# Reading a minibinder interface on Heme-binding protein 1

The target is Heme-binding protein 1: MARITLEDLDRLGDEEGGEDEEDEEERGRLFAHWEAVASTHRVNLPRDMAGPIVQMSRHSQAREAVPYVALSQHGKCEEAAYEERQYPAGKWACVTKGEPLYEQSISLSFMKLMRYICKENSVGCYLGMTIPVLNEIHLTKEGTELEREVLTAYYIPGEFQQNPPTPVDPEIHITERAPLRVLARVFYGMTTEETILREIALFWELLGSTDAVLQETYIVAVYENPSVPQRRNEIWFIRRAE

The starting minibinder has 70 residues: SRAERIRGTSQKMLRFLETLSYNSALFFAFSFFWLLFNEVDKDDPDLFDVLAEFLRESDKIIEKAKKREQ

Modelled complex:
């Protein structure tokens, strides 16, 4: 008579899950996404990383949202919808990078800001992350490409707004940003120079010709981890103060 | 412990990053950091330390890769 092994008991425990089929489908989707990203970079993700990465990808935490007042919504179909918002003045931690690629600039800036929120500040504390993280971009005069310099801004959590900790990194500046009125339109997926330029063009087609917004300055607002398939982003058009 | 398992995964990621080009190392460090960040509990100093260590070590790896390609 064969003995029952620890592996057999573990297998039986897995079979008892009532939601295994939905969990398996989600794991497959998350894994396929990471494999697709690795393929884009022409590398193979080590097999002993796949399980841990998928397991960690299941977790999410509520994030503090940057406060704003919704002023109006426009359009009802997915392609036509945008929202006008008023953001109040507030303090942000900002980094500017001008790497050859947009993705390099925002990744470097984000990593520096994360060191600030994780102990590398005057208090030595963890501040917490807020959403969205903003990437202020500028188009060339021809409107065909992004200028290299990108300003990345992290909203200081409300708890610390009155007296934000001072960054250790001299490249990080605490800036009081003026109130900002924007037109915000959602898009999903990767944020690259190509996708950003495409989404800006689509937003202009929707909006039509106007002098009410800045022509060469935009914000890309990022809400989610790049590991999230079809992650949420926004393009913001900035209303002129006049 | 949970922190020990996550630190182990973090160390595996750091070793993987060392094999990558500048652009790839940066992207995977950025993506993996977000996963670590979802695990962090501000009341659990061990997890907080894992996150801080990853940020510190990945920055060194990325900087080295960038200099190699200049």

The binder has three helices. Helix 1 lies against the target around Leu45 and Met49. Helix 2 runs through the middle of the site, with the target's Trp34, His41 and Met56 on one side and Phe110, Met114 and Met129 on the other. Helix 3 meets the target's Cys118 and nearby charged residues.

Every structure here, and every gain, loss or tie in binding, is computed rather than measured. Each design is made from, and compared with, the best one so far, called the template.

## 1. N38D

Binder Asn38, on helix 2, hydrogen bonds with the target's His59, Gln61 and Arg63. What would you anticipate from N38D?

Essentially no change in predicted binding. Aspartate forms a salt bridge with Arg63 and stays against His59, but loses the bond to Gln61. The effects may cancel, and Asn38 stays.

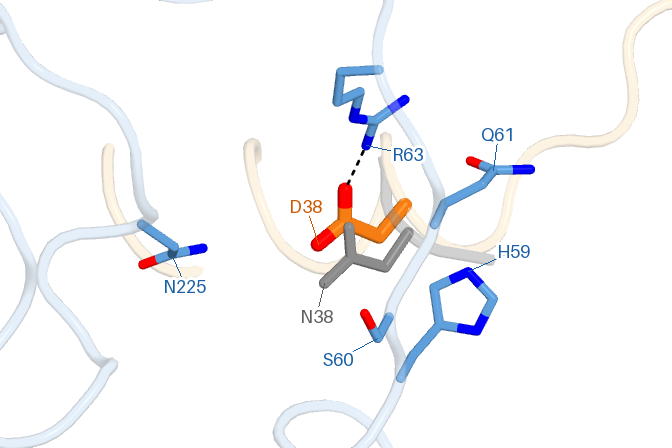
N38D beside target His59, Gln61 and Arg63, with the old side chain gray, the new one orange and target residues blue. Throughout, dashed lines are the polar contacts of just the one model drawn; a bond that most other predictions lack is treated as absent in the text.

## 2. Y22L

Binder Tyr22 hydrogen bonds to the target's Glu99 and rests on Gln104. What happens if we go with Y22L?

Modelled binding is roughly unchanged. Leucine has no hydroxyl for Glu99 and only grazes Gln104, which suggests these contacts contribute little. The template keeps Tyr22.

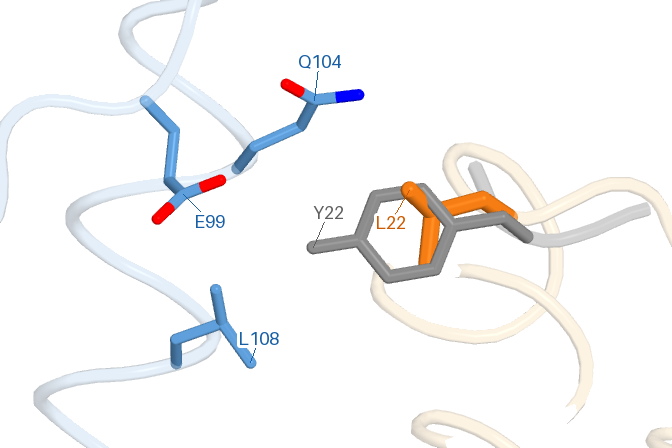
Y22L with target Glu99, Gln104 and Leu108.

## 3. N23F/K66N

Binder Asn23 hydrogen bonds to target Gln104, while Lys66 on helix 3 forms a salt bridge with target Glu99. Would one expect N23F/K66N to bind less well than the template?

Yes, weaker binding is predicted, and the pair is dropped. Phe23 lies against the target's His41, Glu103 and Gln104, while Asn66 has no lasting partner. The new packing may not repay the lost polar interactions, though neither substitution can be blamed alone.

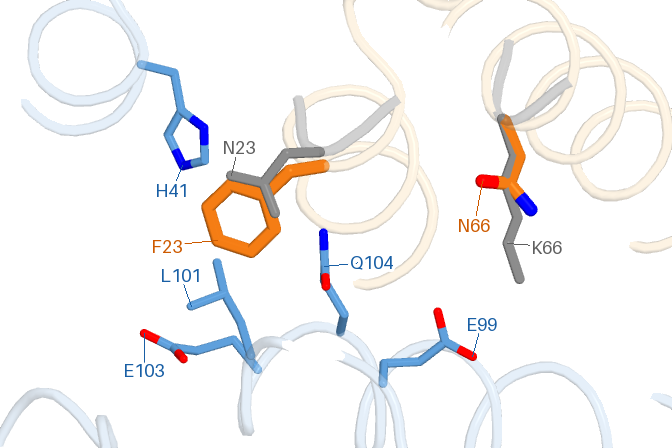
N23F/K66N with target His41, Glu99, Glu103 and Gln104.

## 4. F37I

Binder Phe37, late in helix 2, touches the target's Ile117, Tyr126 and Met129. Which is predicted to bind more strongly, F37I or the template?

The variant comes out ahead in the prediction and becomes the template. Isoleucine keeps Tyr126 and Met129 while giving up Ile117. An aliphatic side chain may fit this hydrophobic patch more comfortably than a rigid ring.

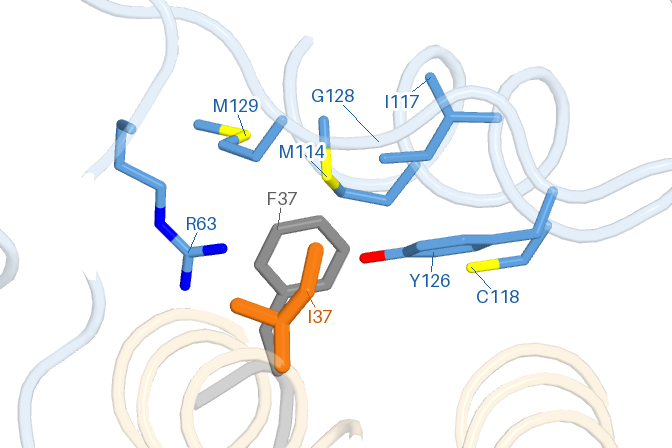
F37I among target Met114, Ile117, Tyr126 and Met129.

## 5. S31I

Binder Ser31, midway along helix 2, sits against the target's Trp34. If you tried S31I, what would you expect?

A decline in computed binding, so serine stays. Isoleucine touches target Trp34 and adds Pro226, but the binder's Phe16 and Tyr22 lose contacts elsewhere. The branched side chain may be too bulky here, nudging the binder out of place.

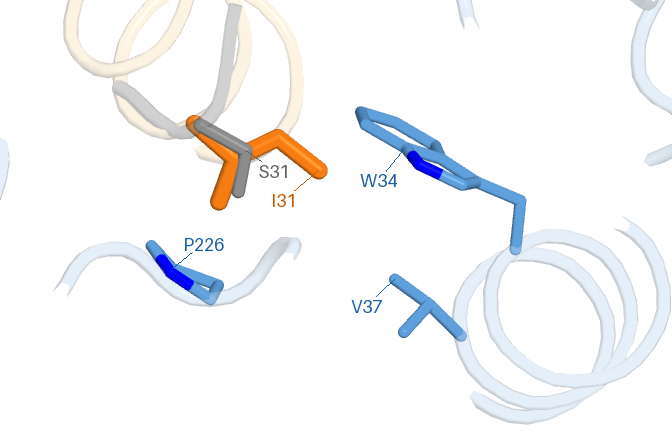
S31I with target Trp34, Val37 and Pro226.

## 6. R2L/R5F

Binder Arg2 and Arg5, at the start of helix 1, make no persistent contact with the target. What does R2L/R5F do to binding?

Very little, by prediction. Leu2 brushes the target's Ile4, and Phe5 reaches its Leu9 and Pro52. Hydrophobic contact at this edge may be too exposed to matter, and both arginines remain.

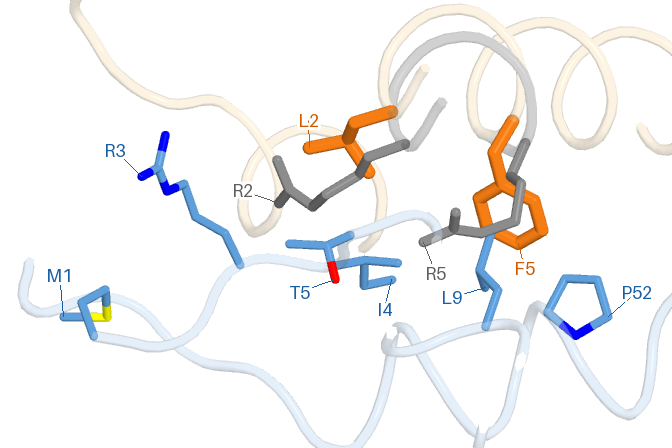
R2L/R5F near target Ile4, Leu9 and Pro52.

## 7. A52Y

Binder Ala52, on helix 3, only just reaches target Cys118. Should we anticipate weaker binding from A52Y?

No, comparable binding is expected. Tyrosine leans on the target's Lys119 and hydrogen bonds to Glu120, but binder Asp49 loses its salt bridge with Lys119. That looks like an even trade, and Ala52 stays.

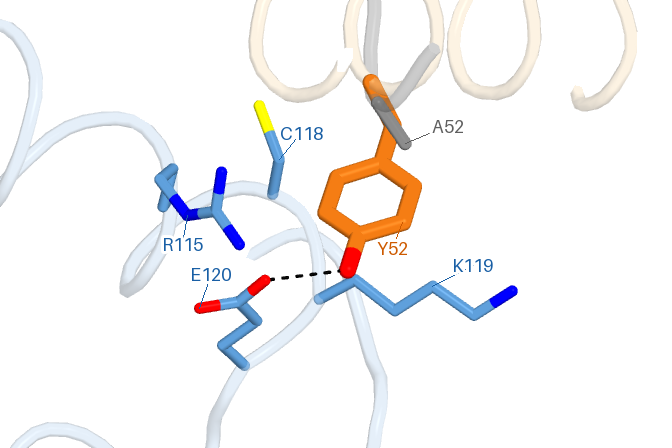
A52Y with target Cys118, Lys119 and Glu120.

## 8. I37M

Binder Ile37 rests on the target's Tyr126 and Met129. How does I37M rank against the template?

They look equivalent in the model, so isoleucine is kept. Methionine holds both contacts and regains target Ile117, which phenylalanine also touched. The preference therefore seems to be for an aliphatic side chain, whether or not it reaches Ile117.

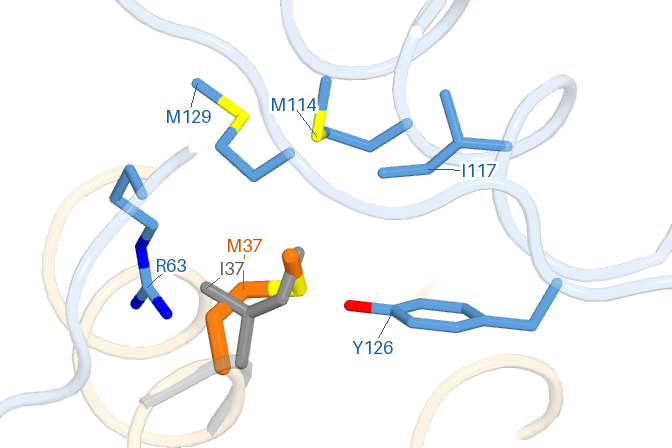
I37M among target Ile117, Tyr126 and Met129.

## 9. F33V

Binder Phe33, on helix 2, lies against the target's Phe110, Met114 and Cys118. What outcome would you anticipate for F33V?

An improvement in predicted binding, making this the template. Valine keeps Phe110 and Met114 and exchanges Cys118 for Met111. Binder Trp34 now reaches target Val222, and binder Ile37 reaches Met114, so removing the ring may let the helix settle closer.

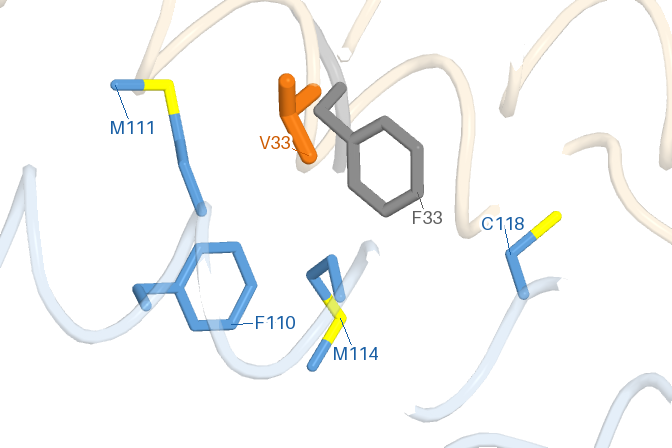
F33V with target Phe110, Met111, Met114 and Cys118.

## 10. F16Y

Binder Phe16, on helix 1, covers a target loop at Val43, Leu45 and Pro46. What happens with F16Y?

Computed binding hardly moves. Tyrosine hydrogen bonds to the backbone of target Asn44 and picks up Met49, but leaves Val43. The new bond may only repay the cost of taking the hydroxyl out of water. Phe16 remains.

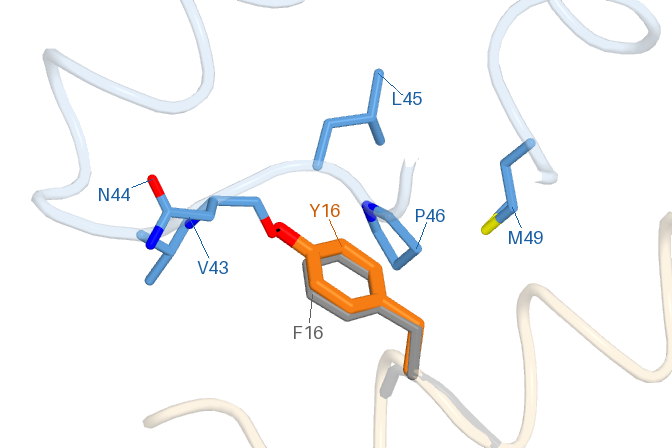
F16Y along target Val43, Asn44, Leu45, Pro46 and Met49.

## 11. F30E/F48I

Binder Phe30, on helix 2, touches the target's Ser107, Phe110 and Pro226, while Phe48 on helix 3 meets target Tyr126. Would one expect F30E/F48I to bind less well than the template?

No, better binding is predicted, and both substitutions are carried forward. Glu30 keeps the ring's neighbors and adds a hydrogen bond to Ser107. Ile48 holds Tyr126 and adds target Lys119. A polar partner for Ser107 could help, as could a better fit on helix 3, but this design cannot separate them.

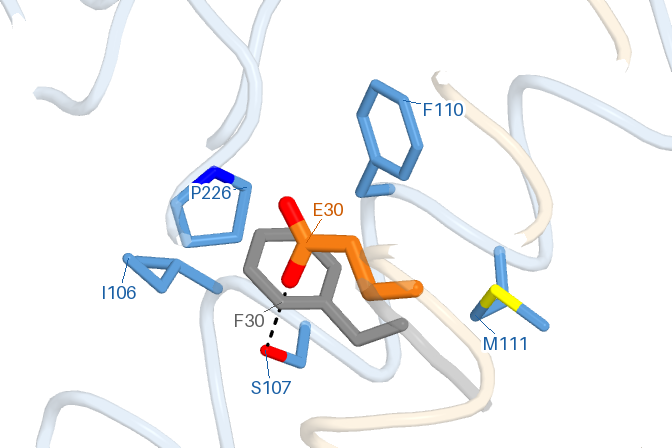
F30E with target Ser107, Phe110 and Pro226.

## 12. K12S

Binder Lys12, on helix 1, lies against the target's Asp48 and Met49. Which should bind more strongly, K12S or the template?

Neither has a predicted edge. Serine hydrogen bonds to Asp48 and still touches Met49, suggesting that a long, positive side chain is optional here. The template keeps Lys12.

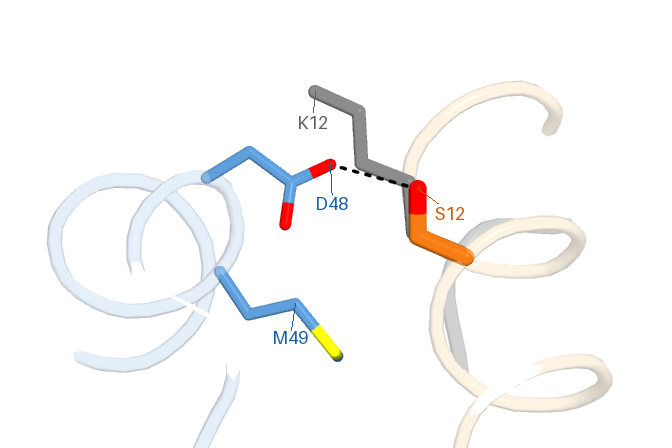
K12S beside target Asp48 and Met49.

## 13. W34Y

The binder's Trp34 contacts the target's Arg63, Phe110, Met129 and the loop from Tyr223 to Pro226. What would you expect if you tried W34Y?

Essentially the same modelled binding. Tyrosine retains all these neighbors except Tyr223, so a smaller aromatic ring seems to cover the surface adequately. Tryptophan stays.

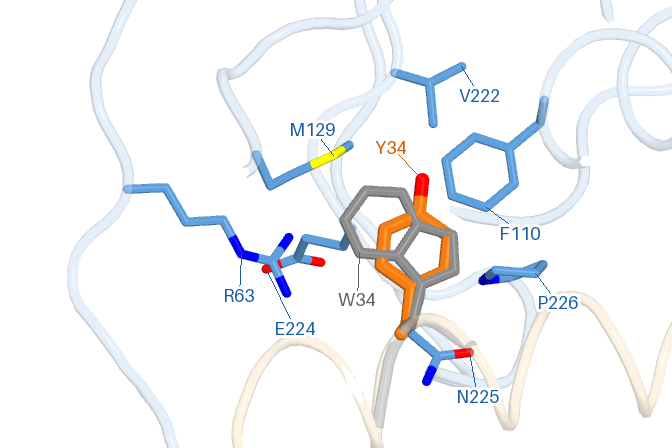
W34Y among target Arg63, Phe110, Met129, Glu224, Asn225 and Pro226.

## 14. L20F

Binder Leu20, in the loop between helices 1 and 2, touches target Val43. What happens to binding with L20F?

It is predicted to stay about level. Phenylalanine meets the same valine and finds no further partner, so its extra bulk probably goes unused. Leu20 is retained.

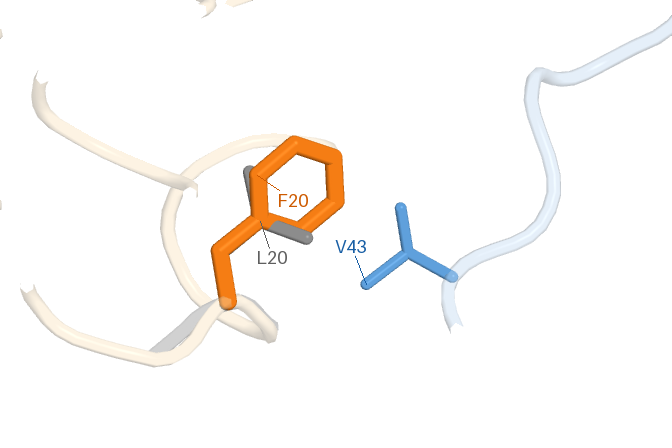
L20F next to target Val43.

## 15. I6V/K42P

Binder Ile6, on helix 1, skims target Met56, and Lys42, in the loop after helix 2, grazes target Tyr126 and Glu159. Would you anticipate weaker binding from I6V/K42P?

No, the prediction is comparable, and the template stands. Val6 still skims Met56, while Pro42 makes no lasting target contact. Both positions probably have little to lose at the interface.

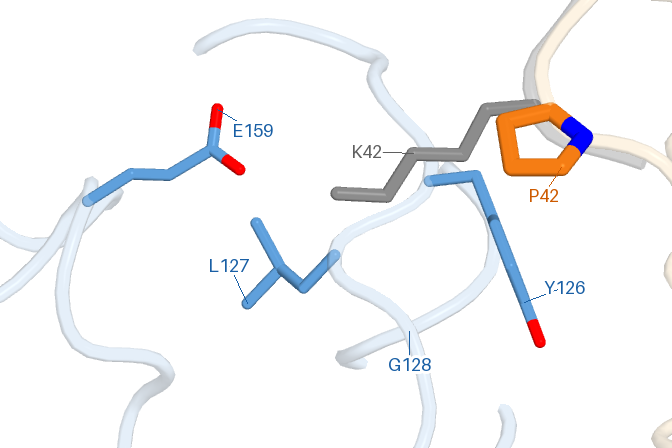
K42P near target Tyr126 and Glu159.

## 16. E30Q

Binder Glu30 hydrogen bonds to the target's Ser107 and rests against Phe110 and Pro226. Where does E30Q rank against the template?

The two look equivalent in computed binding, and Glu30 stays. Glutamine preserves both the hydrogen bond and the packing, which suggests that the negative charge is dispensable.

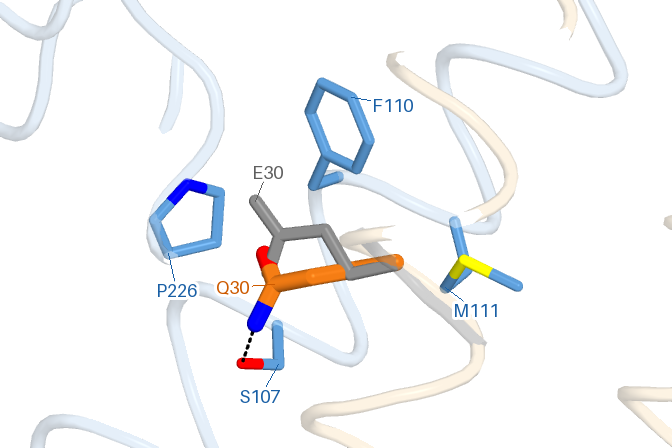
E30Q with target Ser107, Phe110 and Pro226.

## What the target wants

The best design overall carries F30E/F33V/F37I/F48I: SRAERIRGTSQKMLRFLETLSYNSALFFAESFVWLLINEVDKDDPDLIDVLAEFLRESDKIIEKAKKREQ

It is predicted to bind far better than the starting design, and its interface is modelled with confidence.

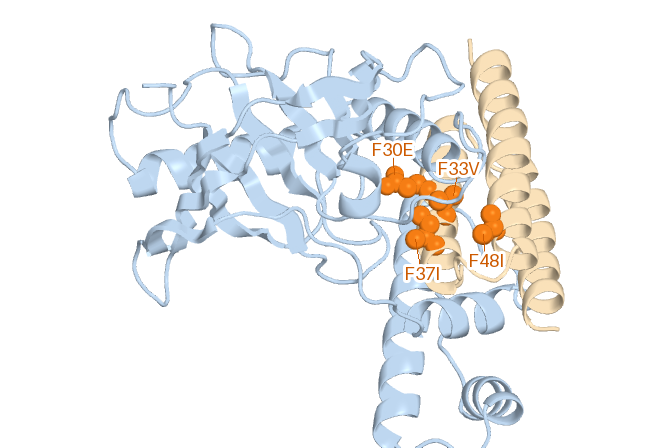
The whole final complex, with the target pale blue, the binder pale orange and side chains that differ from the start as orange spheres.

Helix 2 carries most of the modelled interface. Binder Phe27 and Phe28 cover the target's Val37 and His41, binder Leu35 and Leu36 meet target Met56, and binder Asn38 hydrogen bonds to the target loop around His59. On the flanks, binder Phe16 and Leu55 add hydrophobic packing, while Asp49, Asp59 and Lys66 supply salt bridges. Many of these roles rest on the structure alone.

The predictions favor aliphatic side chains over phenylalanine facing the target's Met114 and Met129: valine at binder position 33, and isoleucine or methionine at 37. Position 34 accepts tryptophan or tyrosine. They also favor glutamate or glutamine at 30, bonded to target Ser107, in combination with isoleucine at 48.

They argue against replacing the binder's small Ser31 with bulky isoleucine, and against giving up the polar contacts of Asn23 and Lys66 together. Larger aromatic side chains at the edges, at binder positions 5, 20 and 52, bring no predicted gain in these designs.